Q: The target is a DUF177 domain-containing protein from Verrucomicrobiota.

Target sequence: MKVHLHQIPQGGTLLIEGEEDASFLGLEEADARALSPVRYALDVGLSDGGLFATGWVEVEVELRCVACLETYPTKVRIDPFALQKELDGRELVDLTEEIREDIHLALPSYPRCDAEGERACPASFPRASATESSGAVAWDALDKLKNKD

Starting binder: DRRRRRRRRRRSRAEIEWMRFQAKLKIIMRKLRRAVKRTIFSLIGGELSEEELERLDRALKKFFRKLFREIVSPLEEEFKRFFRRRFERRFRRQ

In silico complex, binder last:
């Protein structure tokens, strides 16, 4: 996903919209697969010798549930998406790496096919061995770290 | 048309500076979320079930999304209004 700097108006932004083939994501490293192109809408601007972009990015992906090991579809949407990039004198600026990084960060660390509550996970049908006390303590610790501010 | 479009959009200087500030703020909040996630997982991640870890991750994402909207959305209209009034006449002809 590339932008020519001269296309960006001095008194405005360049809105870029569309789809990009998802192969640049390298999802195989996360045991994932793209089910759609990467869709985007970005306002791109220049200020103080740098490039900024804001908007949204999304892609549908297939993930592997860590519990039942079956694959399931989900949508990764980053809204709002934002980036800033220092310019190095090149006319053509490539936004691909920033988008790839944010999509990987948005992937769940422990994918579950029942995460959205719309389907049952086959592995969660029997509750034979789960110990829940450790998780409850961790959750309470996180809540205590949050301030009301 | 290959489902790709590029359109130039006129923006006041105030809007451009707001969009740049918004981008910077979003990047800062992303780095903060990443640091908080790493810290929590390094302290207690080995004691959590896979289900509990995913719940934690979803809660962190919801928290930072809400934080961004609570900070950014109320400021945008005031920021634009202030700069639009101050600079609109100077840049009208550009």
């Amino acid at each position: 996903m590339k932008v020519h700097l001269h296309q960006i108006p001095q008194g405005g932004t360049l809105l870029i919209e569309g789809e990009e083939d998802a192969s640049f994501l390298g999802l195989e490293e996360a045991d994932a697969r793209a089910l759609s192109p990467v869709r985007y809408a970005l306002d791109v601007g220049l200020s103080d010798g740098g490039l900024f972009a804001t908007g949204w990015v999304e892609v549908e992906v297939e993930l592997r549930c860590v519990a039942c090991l079956e694959t399931y579809p989900t949508k990764v949407r980053i809204d709002p998406f934002a980036l800033q990039k220092e310019l190095d004198g090149r006319e053509l600026v490539d936004l691909t790496e920033e988008i790839r990084e944010d999509i990987h960060l948005a992937l769940p660390s422990y994918p579950r096919c029942d995460a959205e509550g719309e389907r049952a996970c086959p592995a969660s049908f029997p509750r034979a061995s789960a110990t829940e006390s450790s998780g409850a303590v961790a959750w309470d610790a996180l809540d205590k770290l949050k301030n009301k501010d | 048309d290959r489902r790709r479009r590029r359109r130039r959009r006129r923006r006041s200087r105030a809007e451009i500076e707001w969009m740049r500030f918004q981008a910077k703020l979003k990047i800062i909040m992303r780095k903060l979320r990443r640091a908080v996630k790493r810290t929590i997982f390094s302290l207690i991640g080995g004691e959590l079930s896979e289900e509990e870890l995913e719940r934690l991750d979803r809660a962190l994402k919801k928290f930072f999304r809400k934080l961004f909207r609570e900070i950014v959305s109320p400021l945008e209209e005031e920021f634009k209004r202030f700069f639009r009034r101050r600079f609109e006449r100077r840049f009208r002809r550009q």

A: All structures and binding effects here are computed; none of these binders has been made or measured.

Q: In the binder's first helix, Glu17 hydrogen-bonds to target Ser47, and Met19 lies against target Thr13, Asp43 and Phe52. Is changing both to Phe a good idea for binding?

A: A bad idea: predicted binding drops sharply, and no reliable complex emerges. Phe cannot make Glu17's hydrogen bond, and a rigid ring may not fit where flexible Met does. The starting design remains the reference, the best so far.

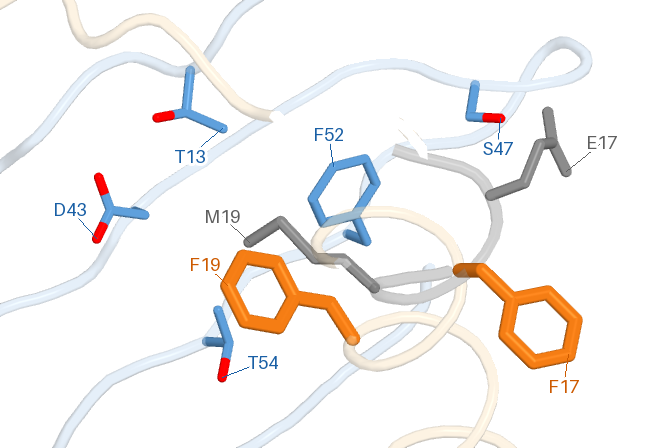
Met19 to Phe and Glu17 to Phe, with old side chains gray, new ones orange, and target Thr13, Asp43, Ser47 and Phe52 blue. These views use one predicted model apiece and draw its polar contacts as dashes; the text counts only contacts that most of the models share.

Q: Binder Ile16 rests on target Gly12 and Phe52, while Leu53 grazes target Tyr110. Do Ile16 to Ala and Leu53 to Val leave binding better or worse?

A: Far worse, the prediction says, with no dependable placement. Ala may be too short to cover that nonpolar patch.

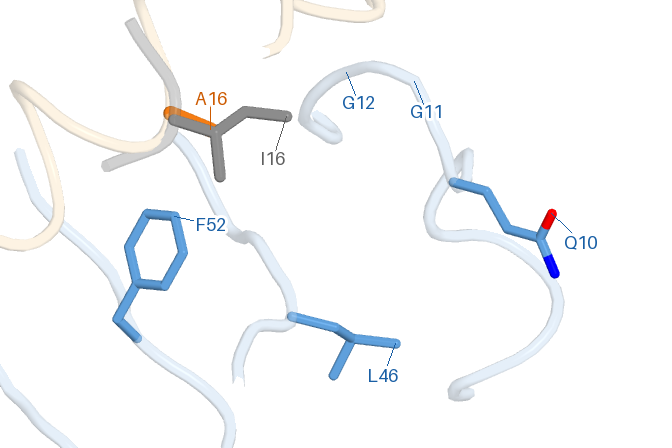
Ile16 to Ala, overlaid on the earlier pose, near target Gly12 and Phe52.

Q: Binder Arg7 pairs its backbone with target Leu15 and salt-bridges target Glu17. Arg30 bridges target Asp102 and touches Leu105. Are Arg7 to Phe and Arg30 to Lys favourable?

A: No, they are predicted to be unfavourable, and the pose is uncertain. Lys keeps its charge, so the salt bridge that Phe forfeits is the likelier cost.

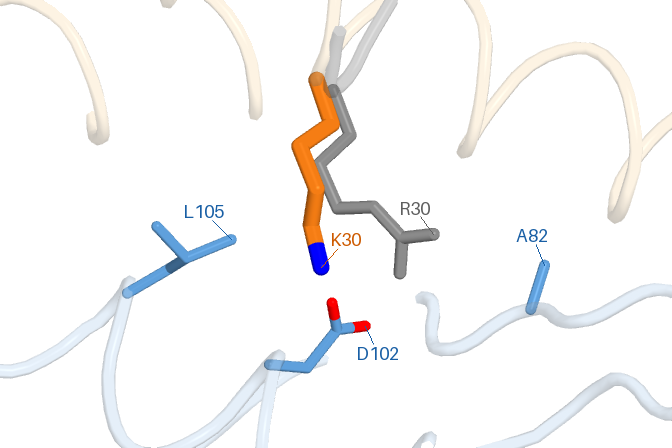
Arg30 to Lys, overlaid on the earlier pose, near target Asp102 and Leu105.

Q: Binder Arg11 contacts the target's Gly11 to Thr13 loop and salt-bridges Asp43; Lys61 hydrogen-bonds to target Ala106's backbone. What do Arg11 to Thr, Lys61 to Leu and, again, Arg7 to Phe do to affinity?

A: They lower predicted affinity greatly, leaving no trustworthy pose. Stripping positive charge from beside an acidic surface may be responsible.

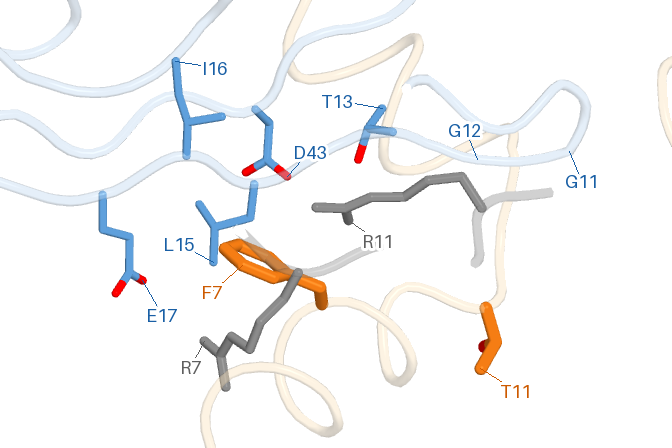
Arg11 to Thr and Arg7 to Phe, overlaid on the earlier pose, near target Glu17 and Asp43.

Q: Binder Ala23 sits against target Gln84, and Glu47 has no lasting contact. Does a variant with Ala23 to Phe and Glu47 to Asn lose affinity?

A: Yes, heavily, in the prediction, and its placement is unresolved. A ring probably needs more room than Ala's site offers.

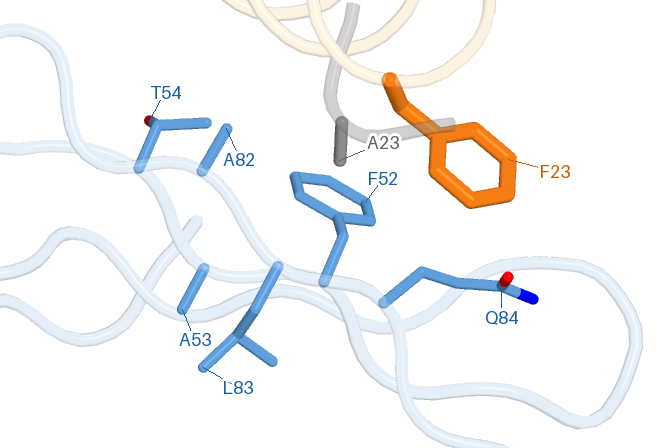
Ala23 to Phe, near target Phe52 and Gln84.

Q: Binder Arg20 salt-bridges target Asp48 and touches Phe52 and Gln84; Glu50 leans on target Tyr110. Are Arg20 to Glu and Glu50 to Lys a good idea, with Arg11 to Phe at the Asp43 bridge?

A: A bad idea: modelled binding falls, without a convincing pose. Neither Phe11 nor Glu20 can pair with an aspartate, which may explain it.

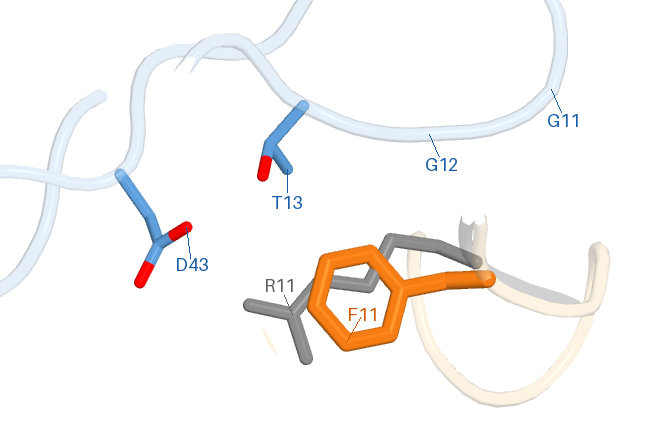
Arg11 to Phe, near target Thr13 and Asp43.

Q: On the binder's strand, Arg6 hydrogen-bonds to target Lys2 and Gln7 and lies over Leu14 and Ile16. Binder Asp1 has no regular partner, and Arg58 brushes target Ala115. Is binding better or worse with Asp1 to Gly, Arg6 to Val and Arg58 to Phe?

A: Better, by prediction, and this becomes the reference. The pose shifts: Val6 covers target Leu14 and Ile16, Phe58 meets Leu105, and Gly1 skims Glu19. Nonpolar side chains plausibly suit those greasy patches, though no edit is isolated.

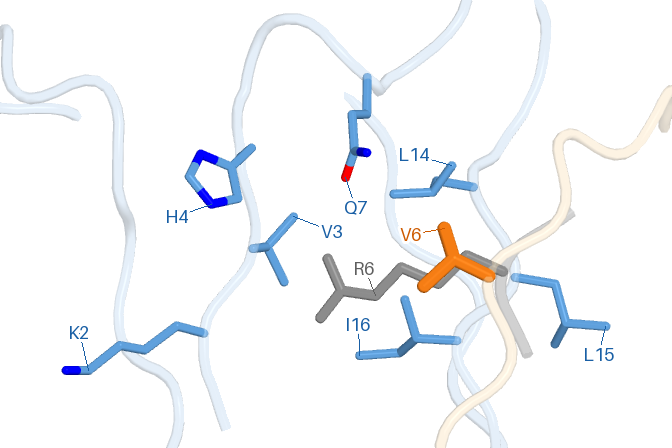
Arg6 to Val, near target Leu14 and Ile16.

Q: Binder Arg7 still bridges target Glu17, Ile16 now only grazes target Gly11 and Gly12, and Ala23 touches target Gln84. Are Arg7 to His, Ile16 to Leu and Ala23 to Ser favourable?

A: No, predicted binding weakens. Leu16 settles against the glycines, but His7 loses the salt bridge and Ser23 makes only glancing contact. As with Phe7, the missing charge may matter.

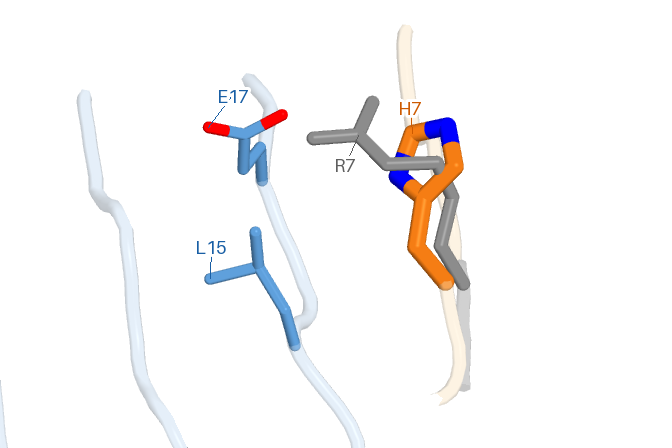
Arg7 to His, near target Leu15 and Glu17.

Q: Binder Met19 touches target Asp43, Phe52 and Thr54; Arg20 contacts target Ser47 and Phe52 and bridges Asp48. What do Met19 to Arg and Arg20 to Glu do to affinity?

A: They cut computed affinity sharply. Arg19 gains a salt bridge to target Asp43 and hydrogen bonds to Thr54 but leaves Phe52, while Glu20 sits near the like-charged Asp48. Repulsion and lost nonpolar contact probably outweigh the gains.

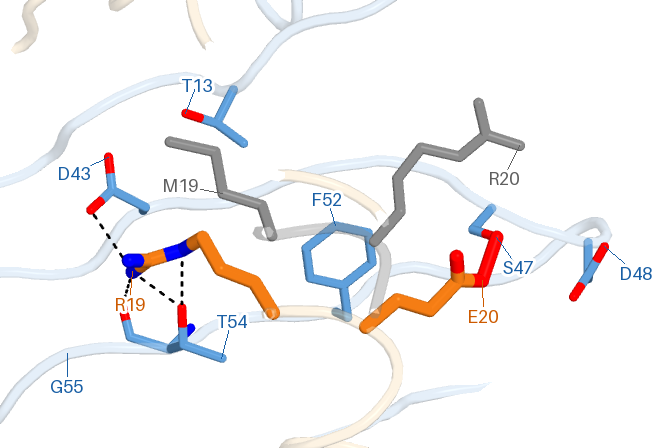
Met19 to Arg and Arg20 to Glu, near target Asp43, Asp48, Phe52 and Thr54.

Q: Binder Arg2 touches target Glu20, Arg3 pairs backbones with target Glu19, and Arg8 contacts target Gln7 and Pro9. Is affinity lost with Arg2 to Asn, Arg3 to Asn and Arg8 to Tyr?

A: Yes, in the model. Tyr8 reaches target Pro9 and Leu14, but the pose moves, Asn2 disengages, Asn3 loses the backbone pairing, and binder Arg7 and Lys61 lose salt bridges. The strand's tip seems to loosen.

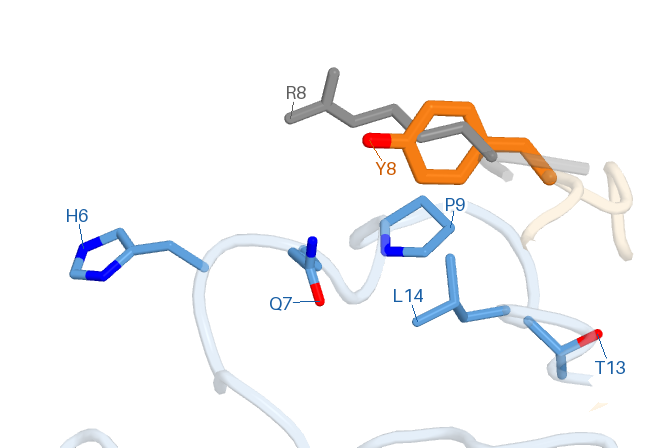
Arg8 to Tyr, near target Pro9 and Leu14.

Q: Binder Phe68 rests on target Ala82, and Ala23 on target Gln84. Are Phe68 to Leu and Ala23 to Phe a good idea?

A: A bad idea: predicted binding plunges, with no credible complex. Both variants carrying Phe23 fare this way, suggesting crowding, although each has another edit.

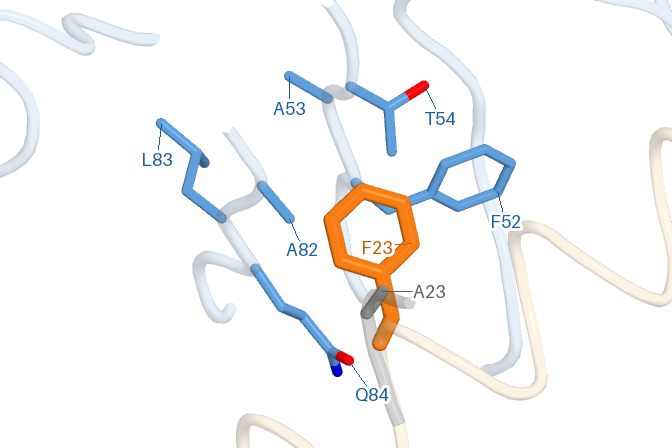
Ala23 to Phe, near target Phe52, Ala82 and Gln84.

Q: Binder Arg2 lies against target Glu20, and Met19 against target Asp43, Phe52 and Thr54. Do Arg2 to Tyr and Met19 to Ile strengthen or weaken the binder's hold?

A: They weaken it greatly, as computed, and the binder finds no clear position. Phe, Arg and Ile at 19 all accompany large losses, so the site may need Met's slender, nonpolar chain.

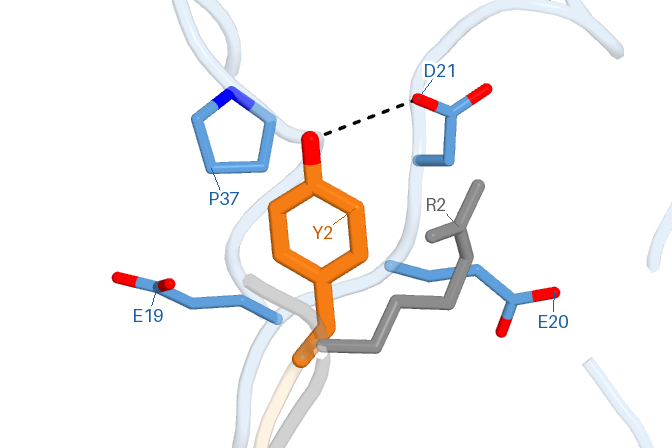
Arg2 to Tyr, near target Glu19, Glu20 and Asp21.

Q: Binder Arg9, just past the strand, pairs backbones with target Thr13 and touches Leu15. Arg92 has no stable contact. Are Arg9 to Gly and Arg92 to His favourable?

A: Yes, predicted binding improves, making this the reference. Gly9 keeps the backbone bond, His92 stays clear, and binder Arg5 gains a salt bridge to target Glu17. Glycine's flexibility may help the strand settle.

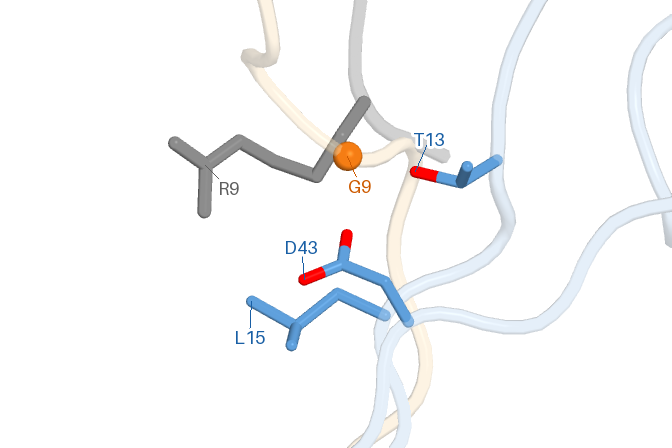
Arg9 to Gly, near target Thr13 and Leu15.

Q: Binder Ile27 touches target Gln84; Arg65 bridges target Asp102 and lies along Leu105 and Ala106. What do Ile27 to Gly and Arg65 to Ser do to affinity?

A: Nothing meaningful: predicted affinity holds, and the reference stays. Both positions lose contact, but binder Ala23 reaches target Phe52 and Lys26 hydrogen-bonds to target Ala82's backbone, perhaps compensating.

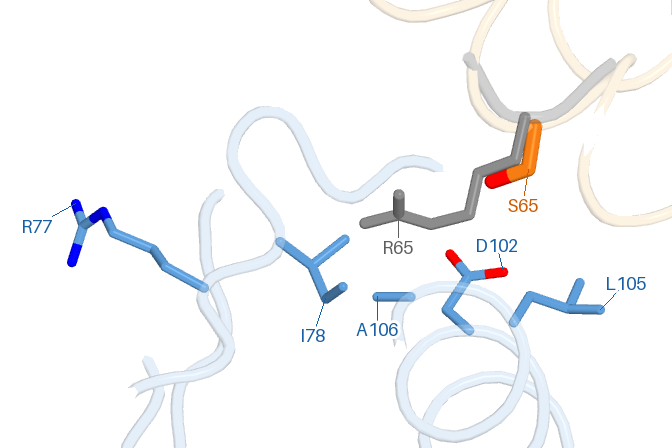
Arg65 to Ser, near target Asp102, Leu105 and Ala106.

Q: Binder Ile44 touches target Leu145, while Glu47 has no consistent partner. Does the variant with Ile44 to Trp and Glu47 to Asp lose affinity?

A: Yes, predicted affinity falls. Neither new residue holds a contact, and binder Arg5 loses its bridge to target Glu17. Trp may be too bulky, but the contacts don't explain that distant change.

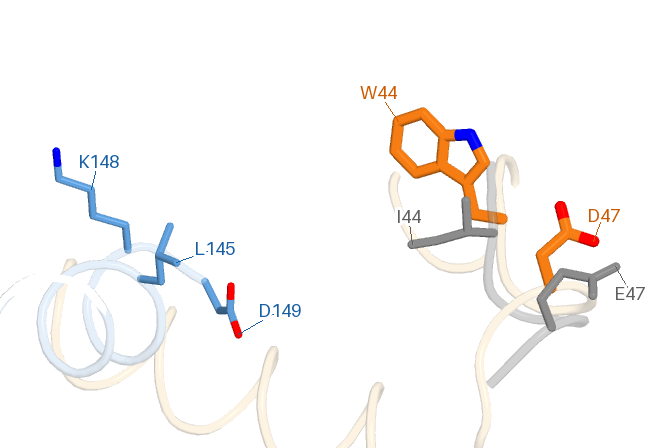
Ile44 to Trp and Glu47 to Asp, near target Leu145, Lys148 and Asp149.

Q: Binder Arg2 now lies along target Glu19 and Glu20 and bridges Asp21; Arg4 hydrogen-bonds to target Lys2's backbone. Are Arg2 to His and Arg4 to Gln a good idea?

A: A good idea: predicted affinity rises greatly, and this is the new reference. His2 retains only target Glu20. Gln4 keeps the Lys2 bond, nestles against target Ile16 and Tyr40, and hydrogen-bonds to Tyr40. Binder Arg30 also gains hydrogen bonds to target Gln84. A shorter, neutral side chain probably fits position 4 better, though the edits share the credit.

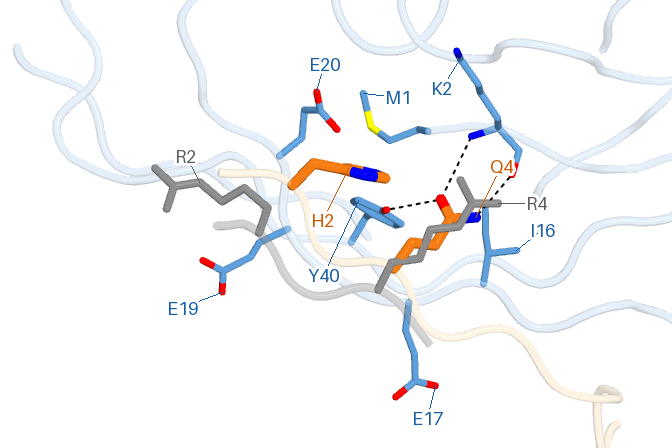
Arg4 to Gln and Arg2 to His, near target Lys2, Ile16, Glu20 and Tyr40.

Q: Binder Gln22 skims target Thr54 and Ala82; Lys61 bridges target Glu101 and touches Leu105. Do Gln22 to Val and Lys61 to Asn leave binding better or worse?

A: Far worse, by prediction. The pose shifts, Val22 just brushes target Pro80, Asn61 detaches, and binder Ala23 leaves target Phe52 and Gln84. Lys61's reach and charge may anchor the second helix.

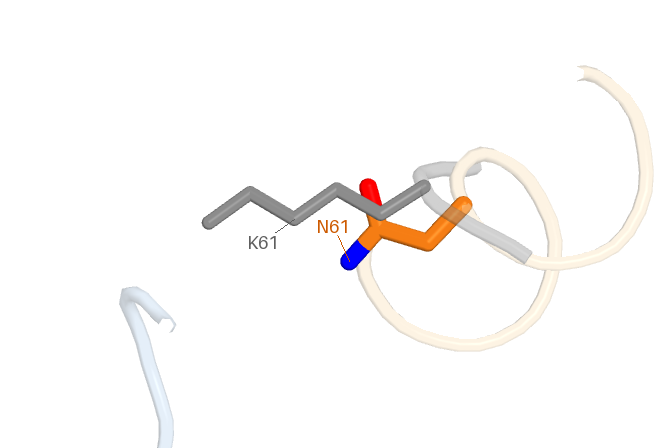
Lys61 to Asn, with the old binder overlaid on the new pose and no target residue close enough to draw.

Q: Which design comes out best overall?

A: The variant carrying Asp1 to Gly, Arg2 to His, Arg4 to Gln, Arg6 to Val, Arg9 to Gly, Arg58 to Phe and Arg92 to His. It is predicted to bind far better than the start, with a confidently modelled interface.

Final binder: GHRQRVRRGRRSRAEIEWMRFQAKLKIIMRKLRRAVKRTIFSLIGGELSEEELERLDFALKKFFRKLFREIVSPLEEEFKRFFRRRFERRFHRQ

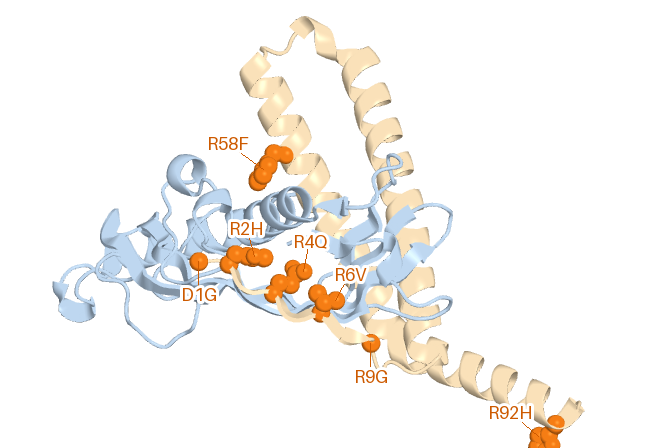
The final complex, target pale blue and binder pale orange, with side chains that differ from the start as orange spheres.

Q: What does this target want from a binder?

A: The predictions favor a strand whose backbone pairs along target Thr13 to Asp21. It carries neutral Gln4 by target Tyr40, nonpolar Val6 over Leu14 and Ile16, and Arg5 and Arg7 facing Glu17, followed by flexible Gly9 and by Arg11 at target Asp43.

On the helices, they favor Met19, Arg20 and small Ala23 around target Phe52, Phe58 against target Leu105, and Lys61 at target Glu101. Binder Ile27 and Arg65 appear dispensable.

They disfavor bulk at binder position 23, replacing Met19, an acid near target Asp48, and removing the positive charge at binder positions 7, 11 or 61. Since every variant combines edits, each preference is an inference.